# An antibody Fv against a bacterial DUF6953 family protein

The binder covers a surface of this bacterial DUF6953 family protein where helices meet strands and a short loop. The helices expose aromatic and charged side chains, while the strands and loop offer backbone groups for hydrogen bonding. All structures and binding effects described here, however believable, are computed rather than measured.

Target sequence: MTTAAVAEWMLAQVRERGMLEQEVAVYAIFRQFGAEFTYTNENGSPAIARPVLNAFKRLSGDEVVWSRADRSWRLREHYDRVGRQQE

Starting Fv: VH: EVQLVESGGGLVQPGGSLRLSCAASGFTSSDLDIHWVRQAPGKGLEWVASIKTKVDYTSYADSVKGRFTISADTSKNTAYLQMNSLRAEDTAVYYCARFEYDDSGSDYRYLGAAYWGQGTLVTVSS VL: DIQMTQSPSSLSASVGDRVTITCRASQSIENRLAWYQQKPGKAPKLLIYSASSLYSGVPSRFSGSRSGTDFTLTISSLQPEDFATYYCQQFEALLLIITFGQGTKVEIK

Modelled complex:
Amino acid sequence: MTTAAVAEWMLAQVRERGMLEQEVAVYAIFRQFGAEFTYTNENGSPAIARPVLNAFKRLSGDEVVWSRADRSWRLREHYDRVGRQQE
Amino acid sequence: EVQLVESGGGLVQPGGSLRLSCAASGFTSSDLDIHWVRQAPGKGLEWVASIKTKVDYTSYADSVKGRFTISADTSKNTAYLQMNSLRAEDTAVYYCARFEYDDSGSDYRYLGAAYWGQGTLVTVSS
Amino acid sequence: DIQMTQSPSSLSASVGDRVTITCRASQSIENRLAWYQQKPGKAPKLLIYSASSLYSGVPSRFSGSRSGTDFTLTISSLQPEDFATYYCQQFEALLLIITFGQGTKVEIK
């Protein structure tokens, strides 16, 4: 299993379902791909390994945005601001 | 008001079964993340089992694996601990607890088990 | 498996004393440690989270610190209501595993 494979899975989830919640993603990645793609961050929260997030960002480009309010990745809408981070 | 209430404790013979309930109220999320912690008389706290319903994940202490089953009914905001093949060393007060998270920042922040029930006594004795 | 070794198992102190309780993790847990107070017949109360952060409503005489895998709970001036048993606790969120230290009973001298 590779970081590219995990990133491709993440993009497929966003495309198929319209969104991917971070908490759901991290546990799914842990179970399906293994512990090396996840960690517990300094806040005590489960997190996705940075190489995976970097690969996902490169792969998804402008197609995907991060919603802070929903703690989720979703498909970009026409009303979204420039950049990956949204409210 | 946030509240956890345990029930279902009692006296049971070795090898018997009991089902404990942990009713949650006052929480804003329909997700049910519950941890069972027990305390034998005069002893310290011992984690038993956990459930995180959002991701369908359960975990068990080695001392109870294969004998205890944690489950939940989110429509009733209630978690359950099914205890089978009970032994004398299972005698304890059983607490349910819920962790608090601060989600106001960029990531969740784990704050520990801020919410506890009053406990329910299980006595396993001949 | 992460083990939490707490010391001392008990101590006697007077009102006004500075009390220090330690907990050692068997491997790195960074700052992911909580402290609890428990009085007889009551459920535990959360005091400290993230090794050193004071939980809401907890008196400022309680503080926590970390040095590597060693963690310390300090009560700067012991009060009558502080006679209780104290526990440290770590949590592995991905595994949903909780580990408590053995506890420290603080008794009146």
């Amino acid at each position: 299993m590779t970081t590219a494979a995990v990133a491709e899975w993440m993009l497929a989830q966003v495309r198929e379902r319209g969104m991917l919640e971070q908490e759901v993603a991290v546990y799914a990645i842990f179970r399906q791909f293994g512990a090396e793609f996840t960690y517990t961050n300094e806040n005590g929260s489960p997190a996705i390994a940075r190489p995976v997030l970097n690969a996902f960002k490169r792969l998804s480009g402008d197609e995907v945005v991060w919603s802070r309010a929903d703690r989720s990745w979703r498909l970009r809408e026409h009303y979204d601001r420039v950049g990956r981070q949204q409210e | 008001e946030v509240q956890l209430v345990e029930s279902g404790g009692g006296l049971v013979q070795p090898g018997g079964s009991l089902r404990l309930s942990c009713a949650a109220s006052g929480f804003t999320s329909s997700d049910l993340d519950i941890h069972w912690v027990r305390q034998a008389p005069g002893k310290g706290l011992e984690w038993v089992a956990s459930i995180k319903t959002k991701v369908d994940y359960t975990s068990y202490a080695d001392s109870v694996k294969g004998r205890f089953t944690i489950s939940a009914d989110t429509s009733k905001n209630t978690a359950y601990l099914q205890m089978n093949s009970l032994r004398a060393e299972d005698t304890a007060v059983y607490y349910c607890a819920r962790f608090e998270y601060d989600d106001s920042g960029s990531d969740y922040r784990y704050l520990g088990a801020a919410y506890w029930g009053q406990g329910t006594l299980v006595t396993v004795s001949s | 498996d992460i083990q939490m070794t707490q010391s001392p198992s008990s101590l006697s102190a007077s009102v006004g004393d500075r009390v220090t309780i330690t907990c050692r993790a068997s491997q790195s847990i960074e700052n992911r440690l909580a402290w609890y107070q428990q009085k007889p017949g009551k459920a535990p109360k959360l005091l400290i989270y993230s090794a050193s952060s004071l939980y809401s409503g907890v008196p400022s005489r309680f503080s926590g610190s970390r040095s590597g895998t060693d963690f310390t709970l300090t009560i700067s001036s012991l009060q009558p209501e502080d006679f209780a048993t104290y526990y440290c606790q770590q949590f592995e969120a991905l595994l949903l595993i909780i580990t408590f230290g053995q506890g420290t009973k603080v008794e009146i001298k």

Binder residues carry H: for the heavy chain or L: for the light chain, and target residues have no prefix. Numbering is sequential along each chain. Each candidate is built on the incumbent, the best design so far, and replaces it only by ranking better.

## H:Val55Ile and H:Arg109Asp

This pair ranks worse than the starting design. In CDR-H2, isoleucine keeps valine's contacts with Tyr27 and Arg31. In CDR-H3, aspartate trades arginine's packing against Asn43 for a backbone hydrogen bond to Ser45, and neighbouring H:Tyr110 loses its backbone pairing with Asn43. The charge reversal may unsettle the loop, but neither mutation is tested alone.

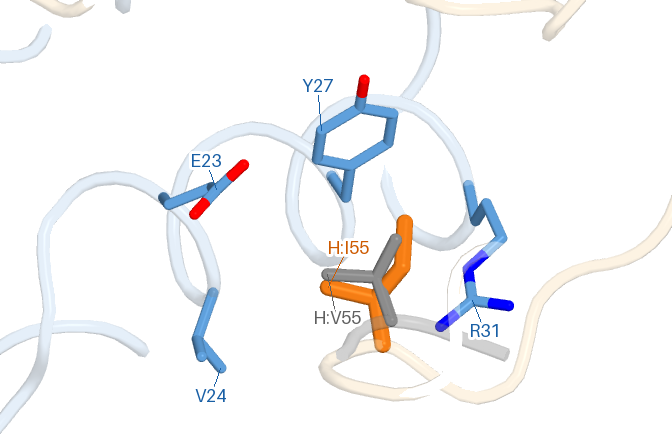
H:Val55Ile near Tyr27 and Arg31, with the old side chain gray, the new one orange and target residues blue. These views use one predicted model apiece and draw its polar contacts as dashes; only those that persist from model to model count as bonds in the text.

## L:Leu95Phe

Phenylalanine at this CDR-L3 position ranks worse. It rests against Phe30 as leucine does, but adjacent L:Leu94 loses Tyr39. The rigid ring may shift the loop at a cost that new CDR-H2 contacts do not repay.

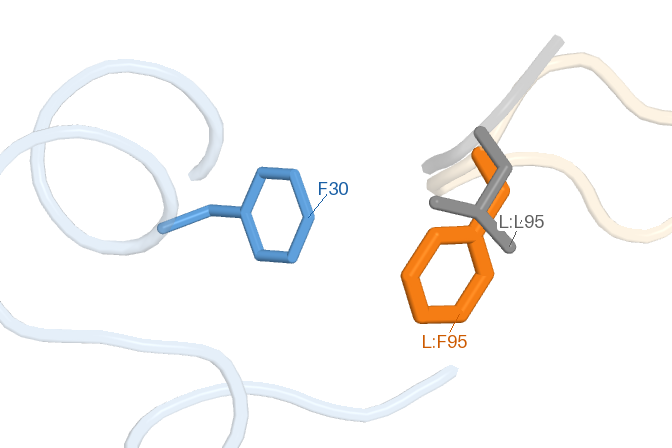
L:Leu95Phe beside Phe30.

## H:Lys52Asn, H:Lys54Arg, H:Arg109Gln and L:Arg32Thr

Together these mutations rank worse. H:Lys52 lies against Tyr27 and forms a salt bridge with Glu23, whereas the short, neutral asparagine hardly reaches Glu23. H:Arg54 preserves the bridges to Glu21 and Glu23, H:Gln109 still meets Asn43, and L:Thr32 keeps Gly44 but loses Thr40. The missing salt bridge is a plausible cause, though not an isolated one.

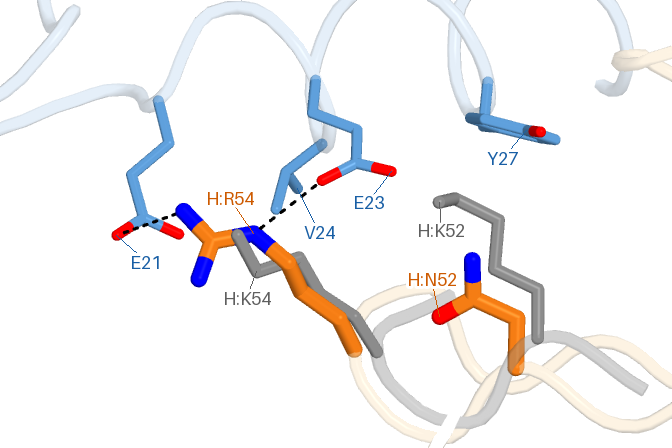
H:Lys54Arg and H:Lys52Asn near Glu21, Glu23 and Tyr27.

## H:Asp103Tyr and L:Ala93Val

The candidate ranks better and becomes the incumbent. Tyrosine gives up aspartate's backbone hydrogen bond to Arg71 and only grazes the target. Valine keeps alanine's backbone bond to Tyr27 and its contact with Pro46. Nearby, H:Tyr108 settles against Glu23 and Pro46, and H:Arg109 gains a backbone bond to Ser45, so the benefit may come indirectly from how CDR-H3 sits.

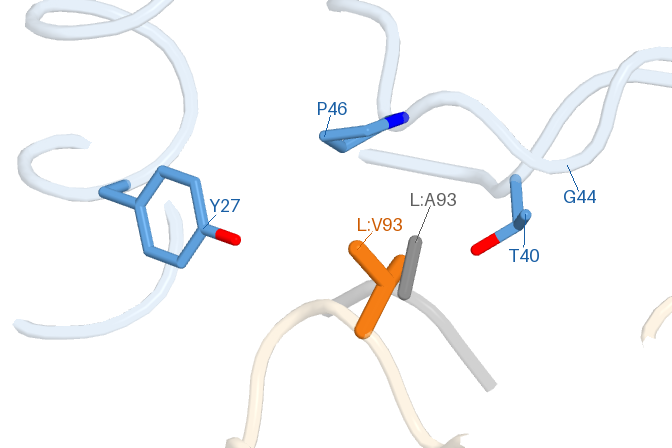
L:Ala93Val near Tyr27 and Pro46.

## H:Tyr110Trp and L:Leu95Ile

These mutations rank about the same as the incumbent and are dropped. Tryptophan pairs with the Asn43 backbone and covers Gly44, where tyrosine sits only loosely, while isoleucine keeps the Phe30 contact. Backbone bonds from H:Tyr108 and H:Arg109 to Ser45 disappear, perhaps cancelling the gains.

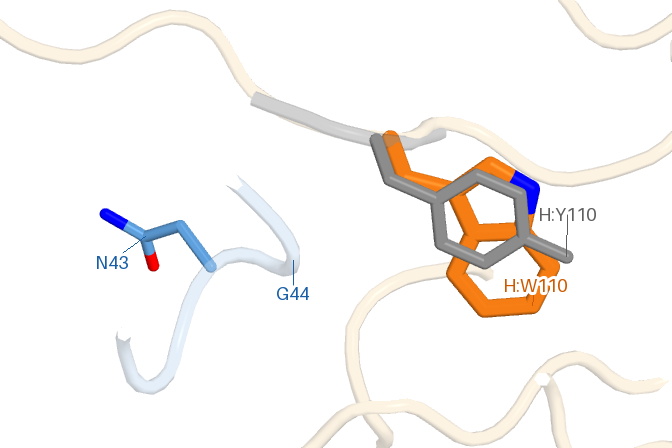
H:Tyr110Trp beside Asn43 and Gly44.

## H:Lys52Arg

Arginine leaves the ranking essentially unchanged, so lysine stays. The Glu23 salt bridge survives, and a hydrogen bond to Tyr27 replaces packing against it. Either long, positive side chain appears to suit this site.

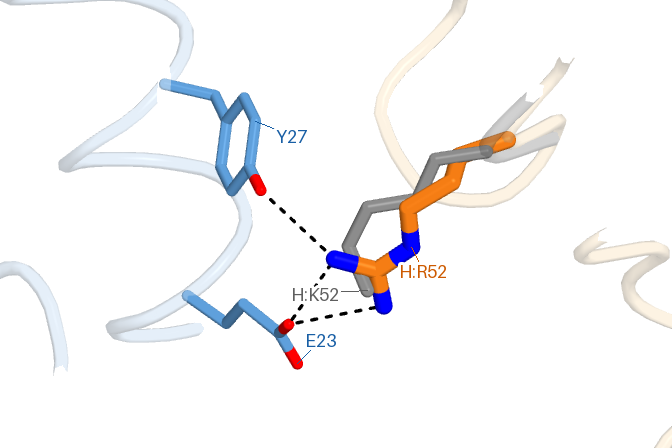
H:Lys52Arg with Glu23 and Tyr27.

## H:Gly105Ser

The result is a near tie, and glycine remains. Both residues bond to Arg71 through the backbone, which may explain why adding a small side chain matters little.

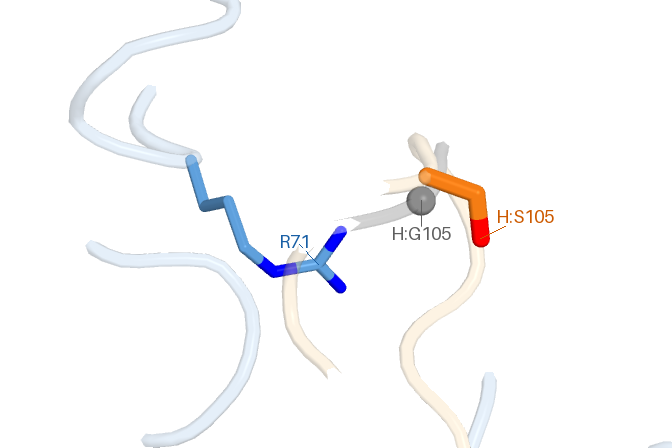
H:Gly105Ser beside Arg71.

## L:Val93Ala

Reverting to alanine ranks about level, and the incumbent keeps valine. The Tyr27 backbone bond and Pro46 contact persist either way. Because this candidate differs from the start only by H:Asp103Tyr, that mutation probably supplies most of the earlier gain.

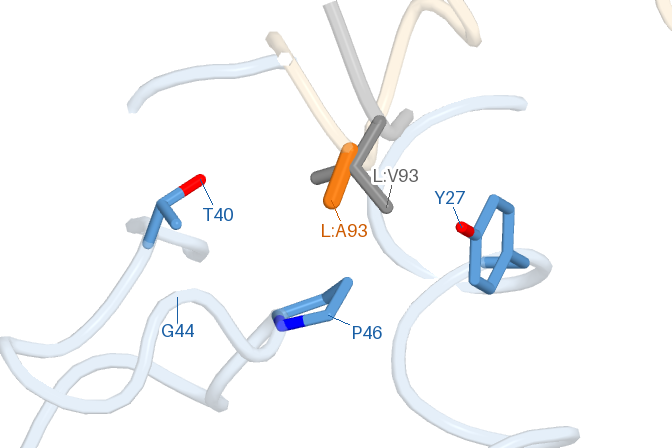
L:Val93Ala near Tyr27 and Pro46.

## H:Tyr108Val and L:Leu94Lys

This combination ranks far worse. No reliable bound structure emerges, so its contacts cannot be read. In the incumbent, H:Tyr108 lies across Glu23, Ser45 and Pro46, and L:Leu94 nestles among Tyr27, Phe30 and Pro46. Shrinking one and charging the other could disrupt both sites.

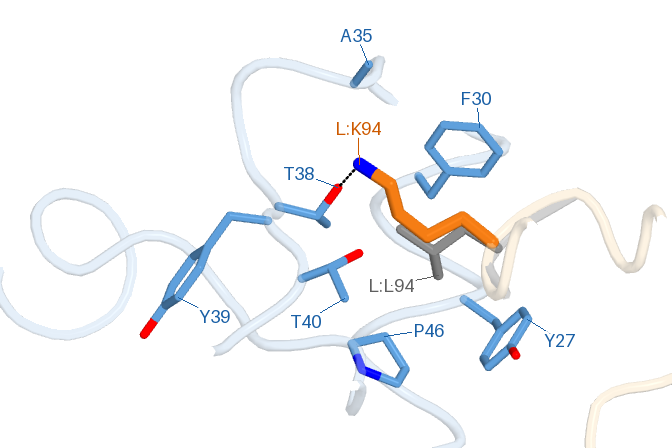
L:Leu94Lys with Tyr27, Phe30 and Pro46.

## H:Ser106Thr and L:Leu94Lys

Again the candidate ranks far worse. Threonine loses serine's backbone bond to Arg71. Lysine retains Pro46 and hydrogen bonds to Thr38, but leaves the rings of Tyr27 and Phe30. Both large setbacks share L:Leu94Lys, suggesting that this hydrophobic patch accepts a charge poorly, although the mutation never appears alone.

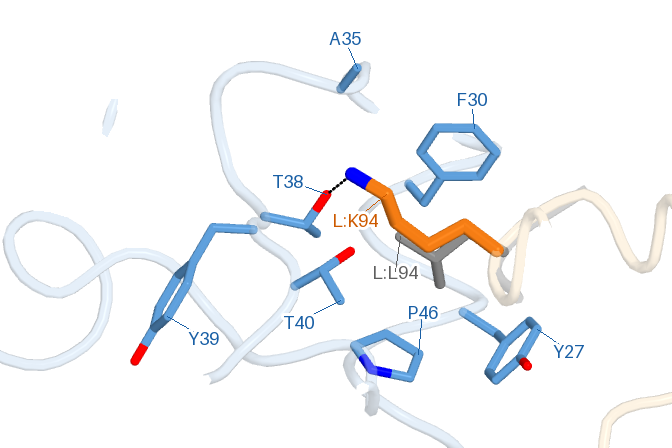
L:Leu94Lys with Tyr27, Phe30, Thr38 and Pro46.

## L:Arg32Gln

Glutamine in CDR-L1 ranks better and is carried forward. It preserves arginine's packing against Thr40 and Gly44 and adds a hydrogen bond to the Asn41 backbone. A shorter, neutral amide seems to fit this strand edge well. H:Tyr108 and H:Arg109 also gain hydrogen bonds, to Glu23 and Asn43 respectively.

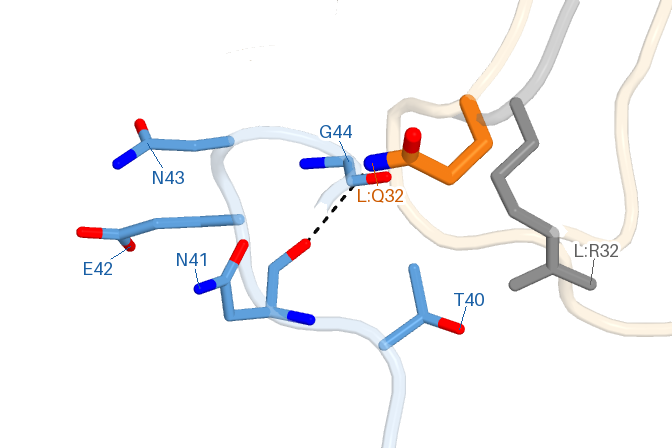
L:Arg32Gln near Thr40, Asn41 and Gly44.

## H:Val55Ala

With alanine here, the design ranks worse. Tyr27 stays in contact, but valine's packing against Val24 and backbone bond to Arg31 vanish, as does the bridge from H:Lys54 to Glu23. Valine's branched side chain may help seat CDR-H2 on the helix.

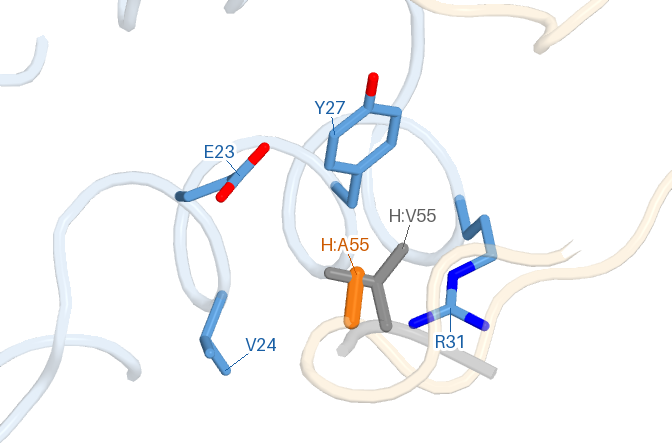
H:Val55Ala near Val24, Tyr27 and Arg31.

## H:Tyr110Ser

Serine ranks on a par with tyrosine and is not adopted. Removing the ring costs the Gly44 contact but spares the backbone pairing with Asn43, so the main chain seems to matter more than the ring.

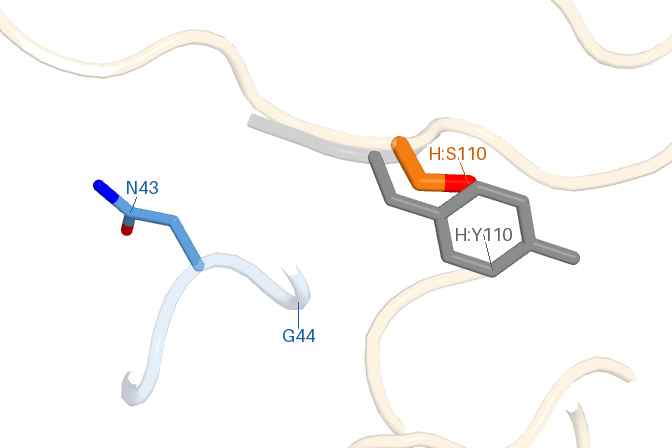
H:Tyr110Ser beside Asn43 and Gly44.

## H:Tyr108Arg

This mutation ranks better and enters the incumbent. Arginine keeps the Ser45 backbone bond and lies against Glu23, while giving up tyrosine's hydrogen bond to Glu23 and its other packing. H:Tyr110 now covers Ser45 and Pro46. A positive charge beside the acidic Glu23 is a likely benefit, although this model shows no salt bridge between them.

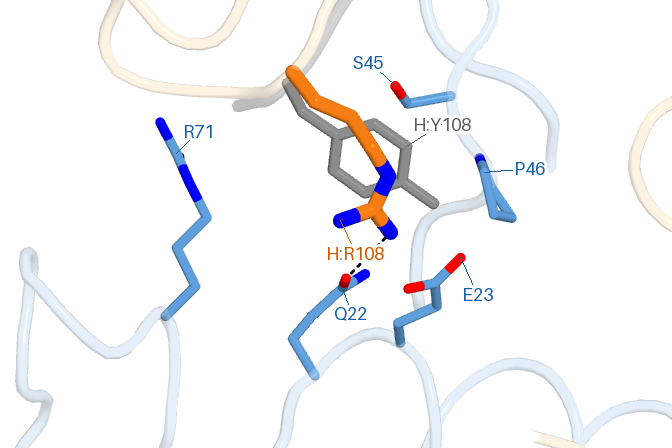
H:Tyr108Arg near Glu23, Ser45, Pro46 and Arg71.

## H:Asp107Gly

The glycine candidate ranks worse. Aspartate's hydrogen bond to Asn41 goes with no lasting replacement, and H:Ser106 loses its backbone bond to Arg71. Besides removing a polar contact, glycine may make the loop too flexible.

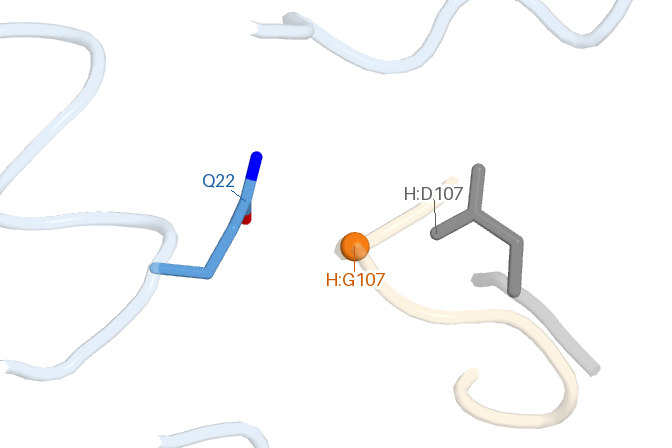
H:Asp107Gly near Gln22, with the old binder laid onto the new pose.

## H:Tyr57Gly, H:Ser106Glu, H:Tyr110Arg and L:Leu95Arg

This set ranks better, and all its mutations are kept. H:Glu106 adds a salt bridge to Arg68 while holding the Arg71 backbone bond. H:Arg110 retains the Asn43 pairing and exchanges packing against Ser45 and Pro46 for a hydrogen bond to the Gly44 backbone. L:Arg95 still leans on Phe30, whereas H:Gly57 gives up Tyr27. The new polar contacts could explain the gain, but no single mutation can take the credit.

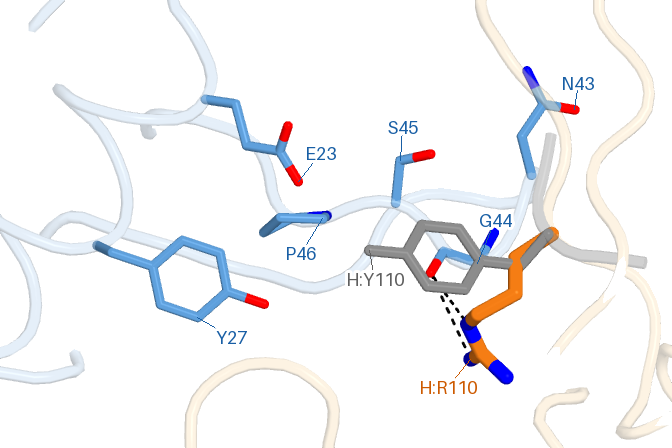
H:Tyr110Arg near Asn43, Gly44, Ser45 and Pro46.

## The resulting design

This incumbent is the best design overall. It ranks far better than the start, and its interface is predicted with confidence. It carries H:Tyr57Gly, H:Asp103Tyr, H:Ser106Glu, H:Tyr108Arg, H:Tyr110Arg, L:Arg32Gln, L:Ala93Val and L:Leu95Arg.

Final Fv: VH: EVQLVESGGGLVQPGGSLRLSCAASGFTSSDLDIHWVRQAPGKGLEWVASIKTKVDGTSYADSVKGRFTISADTSKNTAYLQMNSLRAEDTAVYYCARFEYDYSGEDRRRLGAAYWGQGTLVTVSS VL: DIQMTQSPSSLSASVGDRVTITCRASQSIENQLAWYQQKPGKAPKLLIYSASSLYSGVPSRFSGSRSGTDFTLTISSLQPEDFATYYCQQFEVLRLIITFGQGTKVEIK

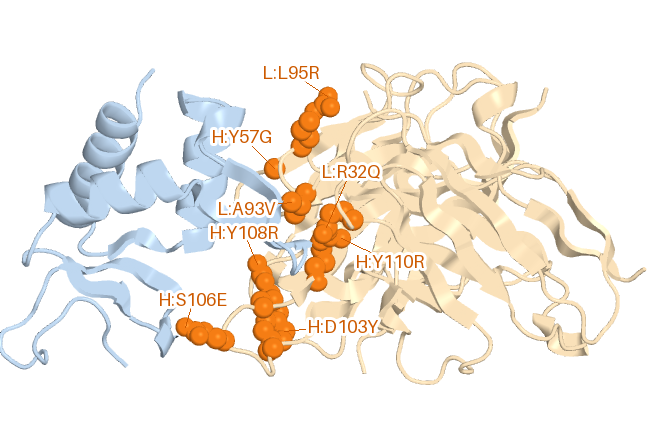
The whole final complex, with the target pale blue, the binder pale orange and side chains that differ from the start as orange spheres.

## What this target wants from a binder

The predictions favor matching charges locally. The acidic Glu21 and Glu23 suit long, positive side chains at H:52, H:54 and H:108, each of which forms a salt bridge to Glu23 in the final model. The basic Arg68 and Arg71 pair there with H:Glu106 and H:Asp107, respectively.

Around Tyr27, Phe30 and Pro46, the models prefer aliphatic packing from H:Val55 and L:Leu94. Along the stretch from Thr40 to Ser45, they favor glutamine at L:32 and backbone hydrogen bonds from H:108 and H:110, the latter tolerating varied side chains. Tyrosine at H:103 also appears helpful, though its own contacts do not explain why.

The predictions argue against trimming H:Val55 to alanine, replacing H:Asp107 with glycine, or placing phenylalanine at L:95. On the evidence of combined mutations, they also discourage removing the charge at H:52 and, especially, putting lysine at L:94.